A patch of protein surface that mixes oily side chains with charges of both signs poses an awkward problem. A binder has to cover the hydrophobic part closely, yet every polar group it buries gives up water and needs a partner in return. Our patch lies along a helix and nearby loops of a predicted adenylate cyclase from Methanobacteriales, and our binder is a helical miniprotein of 67 residues.

The target sequence: MIEVEVKAKISSGDEVSERIISLGGRHVSDEEQTDIYFNAPHRDFAETDEALRIRKTGERTFITYKGPKIDDRSKTRKELEVEVADAETAAGILESLGFRRVRDVLKERRTYSLEDFTISIDTVRGLGTYLEIERDLPDGSDYGDALSEIFELYRKLGVSEGFERKSYLELLEAEAE

The starting binder: NREARRRERRRRFRRLSPENQEEFLAAMARMRASIEASSGGSSEADEEILDAAEDFILDQLEAQQQQ

In silico complex, binder last:
Amino acid sequence: MIEVEVKAKISSGDEVSERIISLGGRHVSDEEQTDIYFNAPHRDFAETDEALRIRKTGERTFITYKGPKIDDRSKTRKELEVEVADAETAAGILESLGFRRVRDVLKERRTYSLEDFTISIDTVRGLGTYLEIERDLPDGSDYGDALSEIFELYRKLGVSEGFERKSYLELLEAEAE
Amino acid sequence: NREARRRERRRRFRRLSPENQEEFLAAMARMRASIEASSGGSSEADEEILDAAEDFILDQLEAQQQQ
């Protein structure tokens, strides 16, 4: 599966939500998410294109590792994710191994489903409100076609500016200096 | 500065392999065609979308090329 997503900063989550519904979208969930990002003691994940986080979402907690892209043709990166019962214990294990907390990303996420799209309206502490539209496609699908479909949906939602290629973590780090 | 960003995107394009250059052009052509079919012409909003799309596509193709 190929995952293609585009993020844009928006001024009104409620207006976009109304437009999603009017296009036939369906509200799926509202969740508070706390992402706790870690860096390794012997390499810098920003340089190696890696990520390690503990995500608390609703009453569930996950540890996620995302590796660098390992194949330039398949657009694949190693992704390992496991649910754990206790975020503090998981963090303690990582810290005992020498990993260090870098930053937390706190957001409220409103999720919608429309056709084959997953649409999220995020209110991110310290950054503002963002719209994320993503699409999962079979392996071998054209990235450009998927991207075109996402931008067309942005047009239908009345969002034509504010597109952002940086992650929330990168944006928060940039504001810190 | 829109002009400076477009100039840089052209430099990025020229550094792509011929295969990736063709993929870039095909993707942008399809996106322009889709926008024209929907709106009947281009607007400032549509051009902003096309500029953003160029950056996303170049990011993807550069990553593919660099391993």

None of these binders has been made or tested, so every structure and binding effect here is a prediction.

The binder faces the site with its second and third helices, which meet the target's hydrophobic L147 and F151, acidic D142, D145 and E152, and basic R155 and R165. Each candidate is compared with the reference, the best design so far.

## S38D, A52S and A53F

Do S38D, A52S and A53F reduce binding? No, they are predicted to increase it, and this candidate becomes the reference.

On the binder's third helix, A53 touches only the target's F151, whereas F53 also reaches L147 and S148, plausibly covering more hydrophobic surface. S52 keeps alanine's contacts with the target's F151 and F163. On the second helix, D38 trades a hydrogen bond to the target's E152 for a salt bridge to R155, and the binder's S34 takes over E152. The replacements arrive together, so they share the credit.

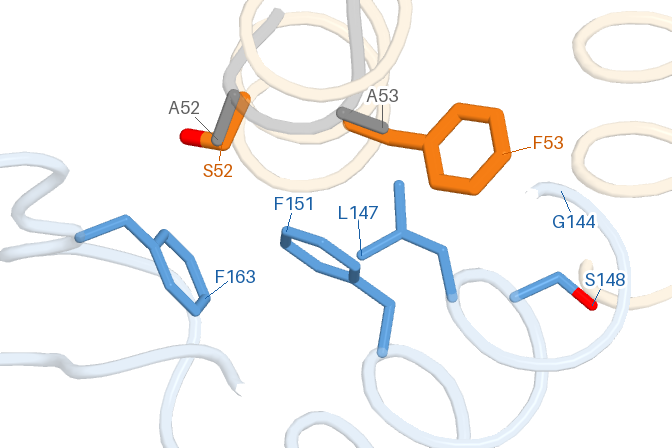
A53F and A52S beside the target's L147, S148, F151 and F163, with old side chains gray, new ones orange and target residues blue. Only one of the repeated predictions is pictured each time, with dashes for its possible hydrogen bonds; the discussion ignores those that don't recur across predictions.

## F56V and I57V

True or false: F56V with I57V makes a weaker binder. True, it is predicted to be far weaker, with no dependable bound structure.

In the reference, the binder's F56 lies against the target's V6, L147, F151 and R165, and I57 against Y143 and L147. Two short valines probably leave this surface underfilled, and they also favor a helix less.

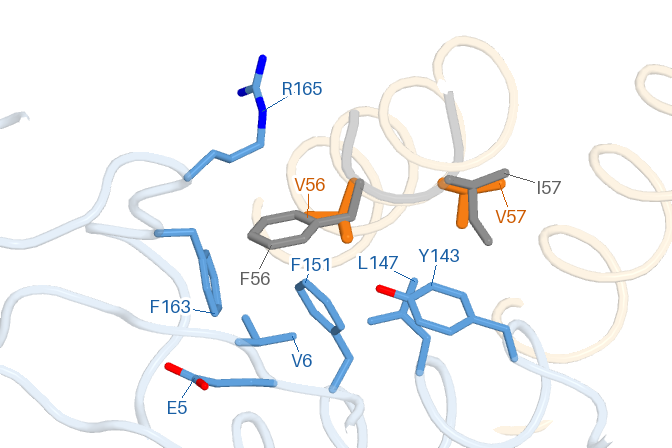
F56V and I57V with the target's V6, Y143, L147, F151 and R165.

## F53Y, D55N and Q67A

Is the F53Y, D55N, Q67A candidate going to bind worse? Yes, far worse in the prediction, which cannot place it reliably.

Tyrosine adds a hydroxyl to the binder ring that rests on the target's L147, S148 and F151, where it may lack room or a partner. D55N removes a negative charge beside the target's R165. The binder's terminal Q67 has no lasting contact to lose.

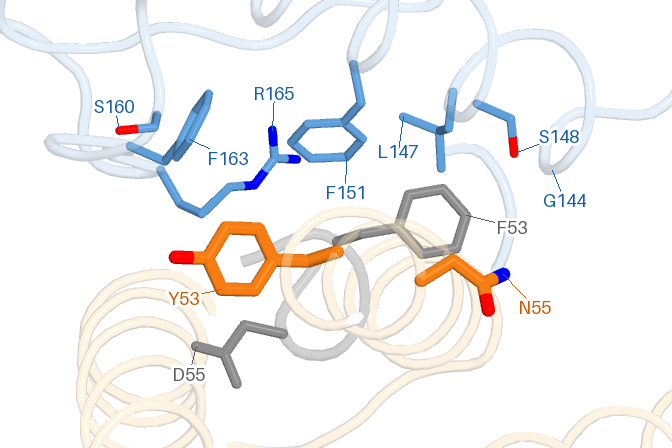
F53Y and D55N near the target's L147, S148, F151 and R165.

## S39N, F53Y and Q67M

Imagine the reference with S39N, F53Y and Q67M. How would its affinity compare? The predicted affinity is much lower, again without a trustworthy complex.

This time the binder keeps D55, and the accompanying replacements are peripheral: loop residue S39 only grazes the target's R155, and Q67 has no regular partner. The shared tyrosine is therefore the likeliest culprit, although it is never tried alone.

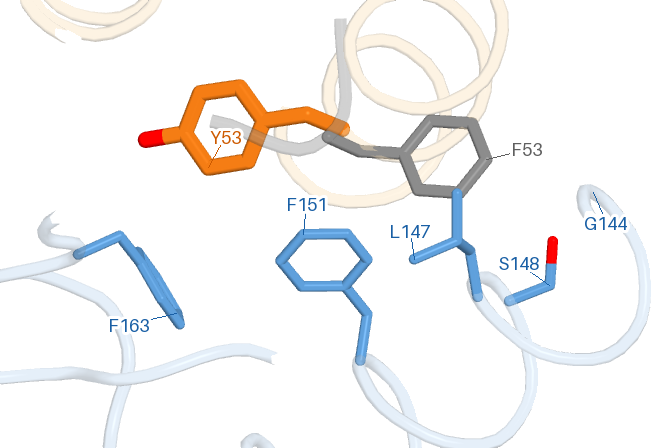
F53Y with the target's G144, L147, S148, F151 and F163.

## M31N and Q60I

Do M31N and Q60I reduce binding? Yes, the predicted drop is large, and no clear binding mode emerges.

The binder's M31 reaches from the second helix to the target's S148 and F151. Asparagine is shorter and polar, a poor substitute against an aromatic ring. Q60I puts a branched hydrocarbon where glutamine meets the target's Y143, and either replacement could be responsible.

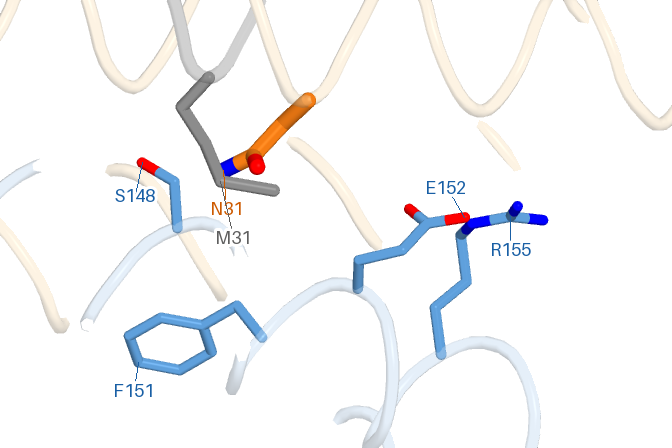
M31N facing the target's S148, F151, E152 and R155.

## I35Y and A63N

True or false: I35Y with A63N weakens binding. True, computed binding is weaker.

The binder's Y35 rests on the target's R155, as isoleucine does, and position 63 brushes the target's K69 either way. The binder's S34 loses its packing against the target's E152. The bulkier ring may disturb its neighbors, but the contacts explain little.

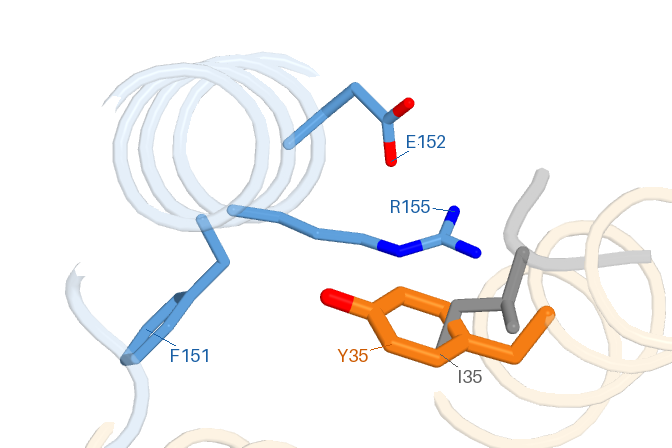
I35Y beside the target's F151, E152 and R155.

## S34R, S52A and F53L

Will the S34R, S52A, F53L candidate bind worse? No, it is expected to bind about equally, and the reference stays.

In place of serine's hydrogen bond to the target's E152, R34 forms a salt bridge with E149 and a hydrogen bond to the backbone of S148. The binder's L53 keeps the target's L147 and F151 but loses S148, while A52 keeps serine's partners. The binder's D38 also ends up near the like-charged target residue E152. Gains and losses may cancel, with leucine apparently a workable hydrophobe in this company.

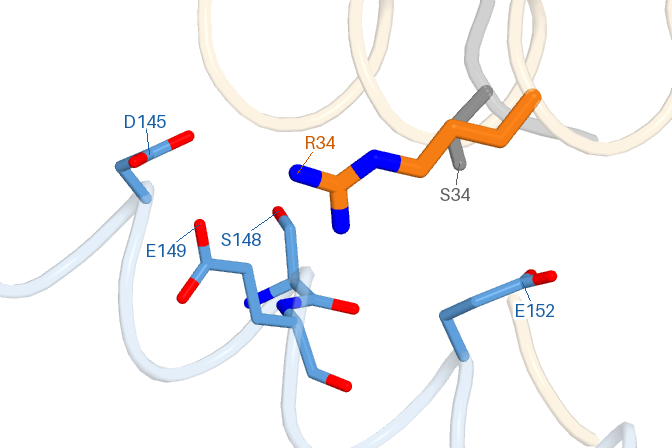
S34R with the target's D145, S148, E149 and E152.

## R30H and S52V

Suppose the binder differs from the reference only by R30H and S52V. How does its affinity compare? It is predicted to be lower, and the bound arrangement is uncertain.

The binder's R30 forms salt bridges with the target's D145 and E149, which a shorter, mostly neutral histidine is unlikely to maintain. Valine at binder position 52 may also crowd the target's F151 and F163.

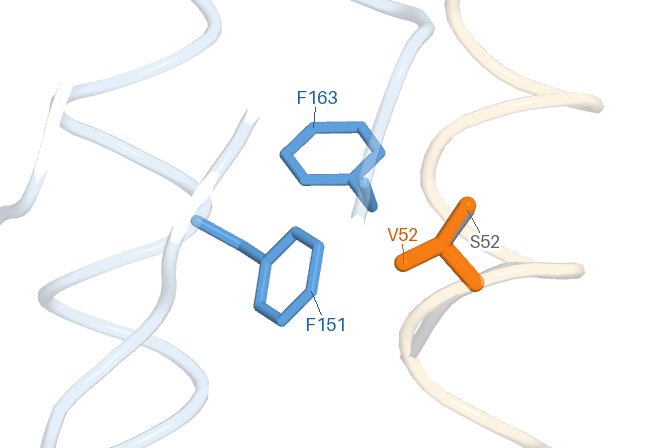
S52V near the target's F151 and F163, with the candidate laid onto the reference's pose.

## A27H, S43D and E48A

Do A27H, S43D and E48A reduce binding? No, modelled binding improves, and all three pass into the new reference.

On the binder's second helix, A27 hardly reaches the target's G144. Histidine settles against that glycine, whose lack of a side chain leaves room, and hydrogen bonds to the target's D142. This is the most visible gain, though it is not isolated. Binder position 43 still has no stable contact, and 48 still skims the target's S160. Elsewhere, the binder's D38 gains a backbone hydrogen bond with the target's R155.

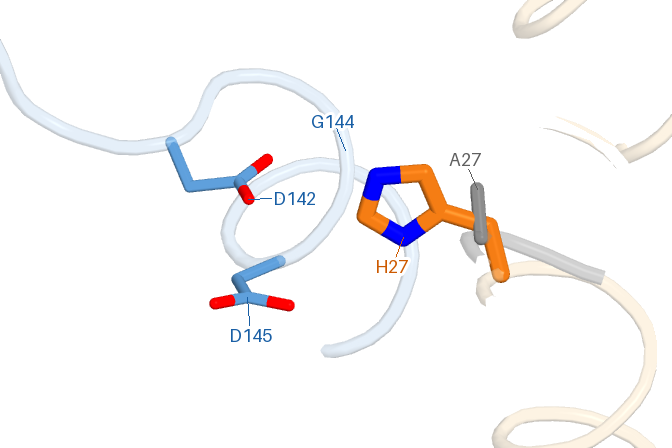
A27H beside the target's D142, G144 and D145.

## R12K and F53D

True or false: R12K with F53D makes a weaker binder. True, far weaker by prediction, with no credible docked structure.

R12K, on the binder's first helix, keeps a positive charge at a position near the target's R165. F53D is more drastic, putting a carboxylate where a ring covers the target's L147 and F151. Stripping water from a charge against such a surface is costly, which probably explains the loss.

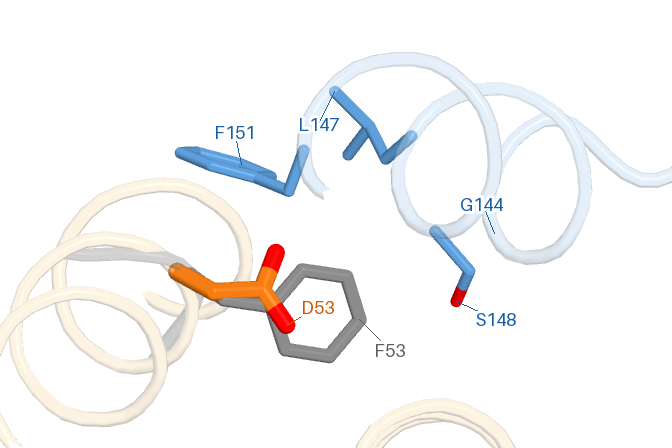
F53D with the target's G144, L147, S148 and F151.

## R2A and S52A

Is the R2A, S52A candidate going to bind worse? Yes, it is predicted to bind worse, and in a different pose.

Binder position 2 has no persistent target contact before or after. Position 52 shifts from the target's F151 and F163 to L147 and F151. Serine may help set the binder's alignment, but alanine keeps the original contacts alongside S34R and F53L, so any such role depends on context.

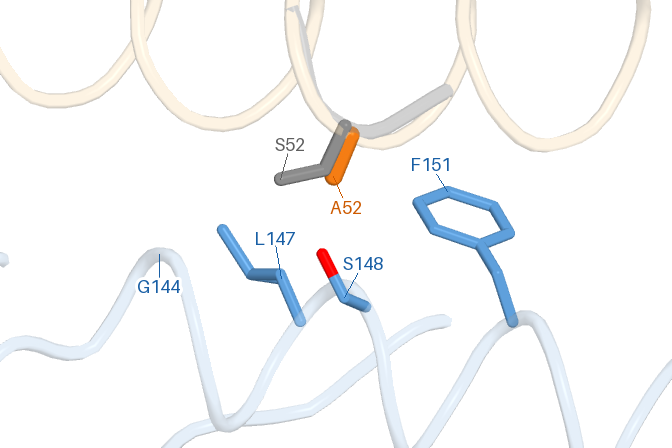
S52A near the target's L147, S148 and F151, with the reference binder laid onto the new pose.

## F53G and F56K

Picture the reference with F53G and F56K. What happens to affinity? The computed affinity falls sharply, and the binder finds no convincing position.

Both binder rings covering the target's L147 and F151 disappear. Glycine offers no side chain and loosens helices, while lysine brings a positive charge to a largely hydrophobic spot beside the target's R165.

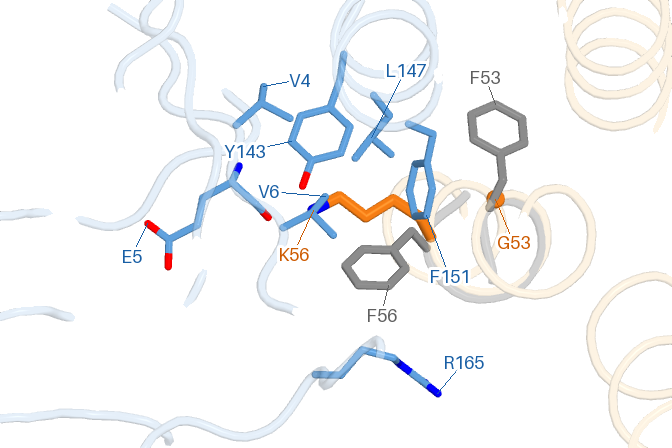
F56K and F53G with the target's V6, L147, F151 and R165, the candidate laid onto the reference's pose.

## E23R and D59S

Do E23R and D59S reduce binding? No, predicted binding rises, making this the reference.

The binder's E23 sits near the target's D142, acid against acid, and arginine turns that likely repulsion into a salt bridge. Nearby, the binder's H27 gains contact with the target's D145, and R30 with S148 and E149. D59S gives up a salt bridge to the target's R165, but the binder's positive R12 is no longer close to that arginine either. The pair comes out ahead, which does not show that serine itself helps.

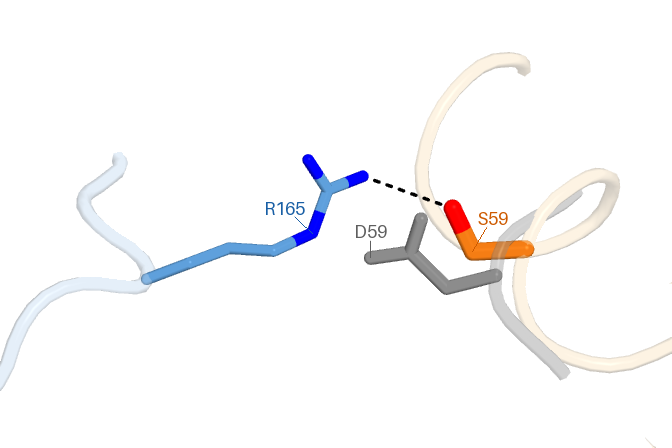
D59S next to the target's R165.

## I57L and Q64E

True or false: I57L with Q64E weakens binding. False, the candidate is predicted to bind more strongly and takes over as the reference.

The contacts do not explain why. The binder's L57 touches the target's G144 and L147 more lightly than isoleucine does, and position 64 goes from grazing the target's R73 to grazing Y143. The binder's M31 regains the target's S148, while R30 loses S148 and its salt bridges to E149 and E152. Leucine's greater liking for helices could contribute.

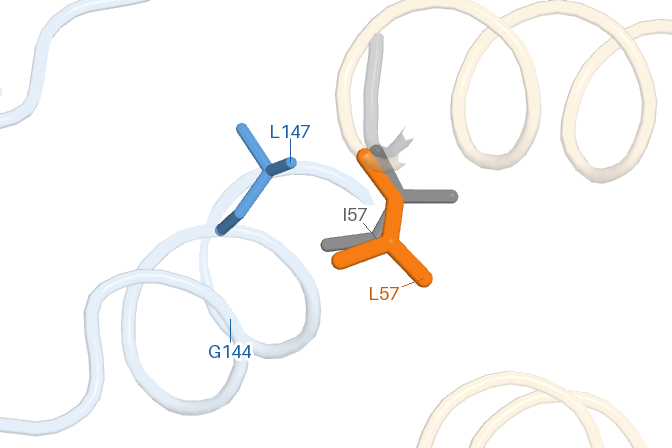
I57L beside the target's G144 and L147.

## F56M and Q60V

Will the F56M, Q60V candidate bind worse? Yes, it is expected to bind worse.

The binder's M56 keeps the target's V6, L147, F151 and R165 but loses F163, suggesting that a flexible chain fills this space less fully than a ring. V60 still meets the target's Y143, yet it could share the blame, since valine suits helices less than glutamine does.

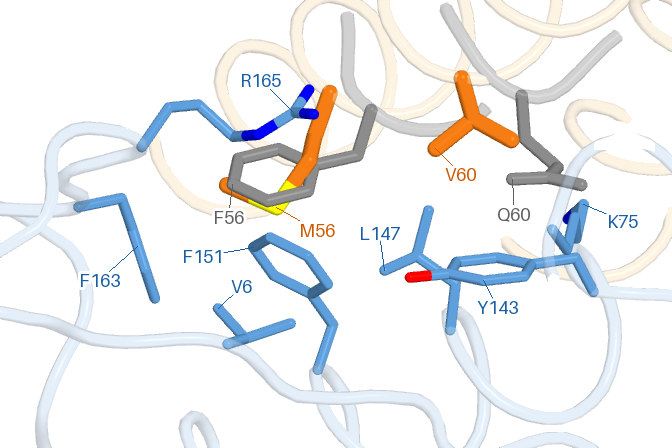
F56M and Q60V with the target's V6, Y143, L147, F151, F163 and R165.

## R30G, S52A and Q60V

Imagine a version with R30G, S52A and Q60V. How would its affinity compare? Predicted affinity is far lower, and the pose changes.

Glycine removes the salt bridge from the binder's R30 to the target's D145 and may destabilize the second helix. Binder position 52 again moves from the target's F163 toward L147, while 60 leaves the target's Y143 for S160. The whole interface seems to rearrange, and no single replacement can be blamed.

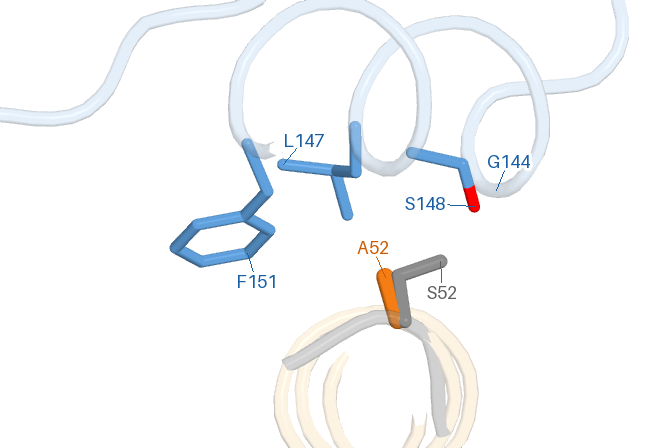
S52A near the target's L147, S148 and F151, with the reference binder laid onto this candidate's pose.

## What this target wants

The best design is the candidate that adds I57L and Q64E, and it also carries E23R, A27H, S38D, S43D, E48A, A52S, A53F and D59S. It is predicted to bind far better than the starting binder, with a confidently modelled interface.

Its sequence: NREARRRERRRRFRRLSPENQERFLAHMARMRASIEADSGGSDEADEAILDSFEDFLLSQLEAEQQQ

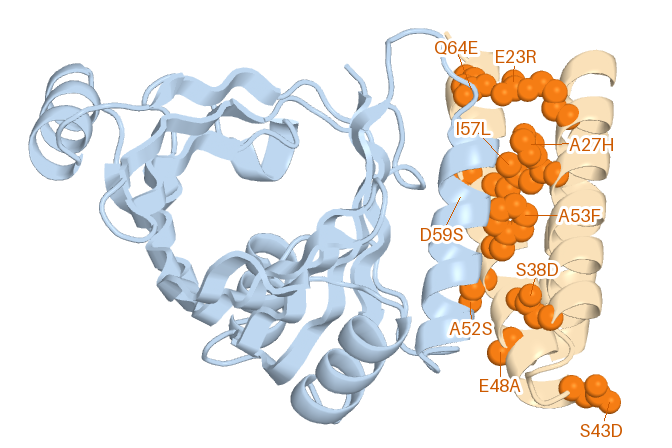
The final complex, with the target pale blue, the binder pale orange and side chains that differ from the start as orange spheres.

The predictions favor a hydrophobic center over the target's L147 and F151, built from the binder's F53 and F56 and flanked by M31 and I49. Leucine appears tolerable at 53 in one combination, while serine at 52 and glutamine at 60 are the safer choices.

Around that center, they favor matching the target's charges. The binder's R23, H27 and R30 face the target's acidic D142 and D145, and S34 hydrogen bonds to E152. On the basic side, the binder's D38 and D46 pair with the target's R155, and D55 with R165.

The predictions argue against tyrosine, aspartate or glycine at binder position 53, a smaller or charged residue at 56, a short polar residue at 31, a bulky ring at 35 and losing arginine at 30. Every candidate combines replacements, so these preferences are inferences, best supported where the same pattern recurs.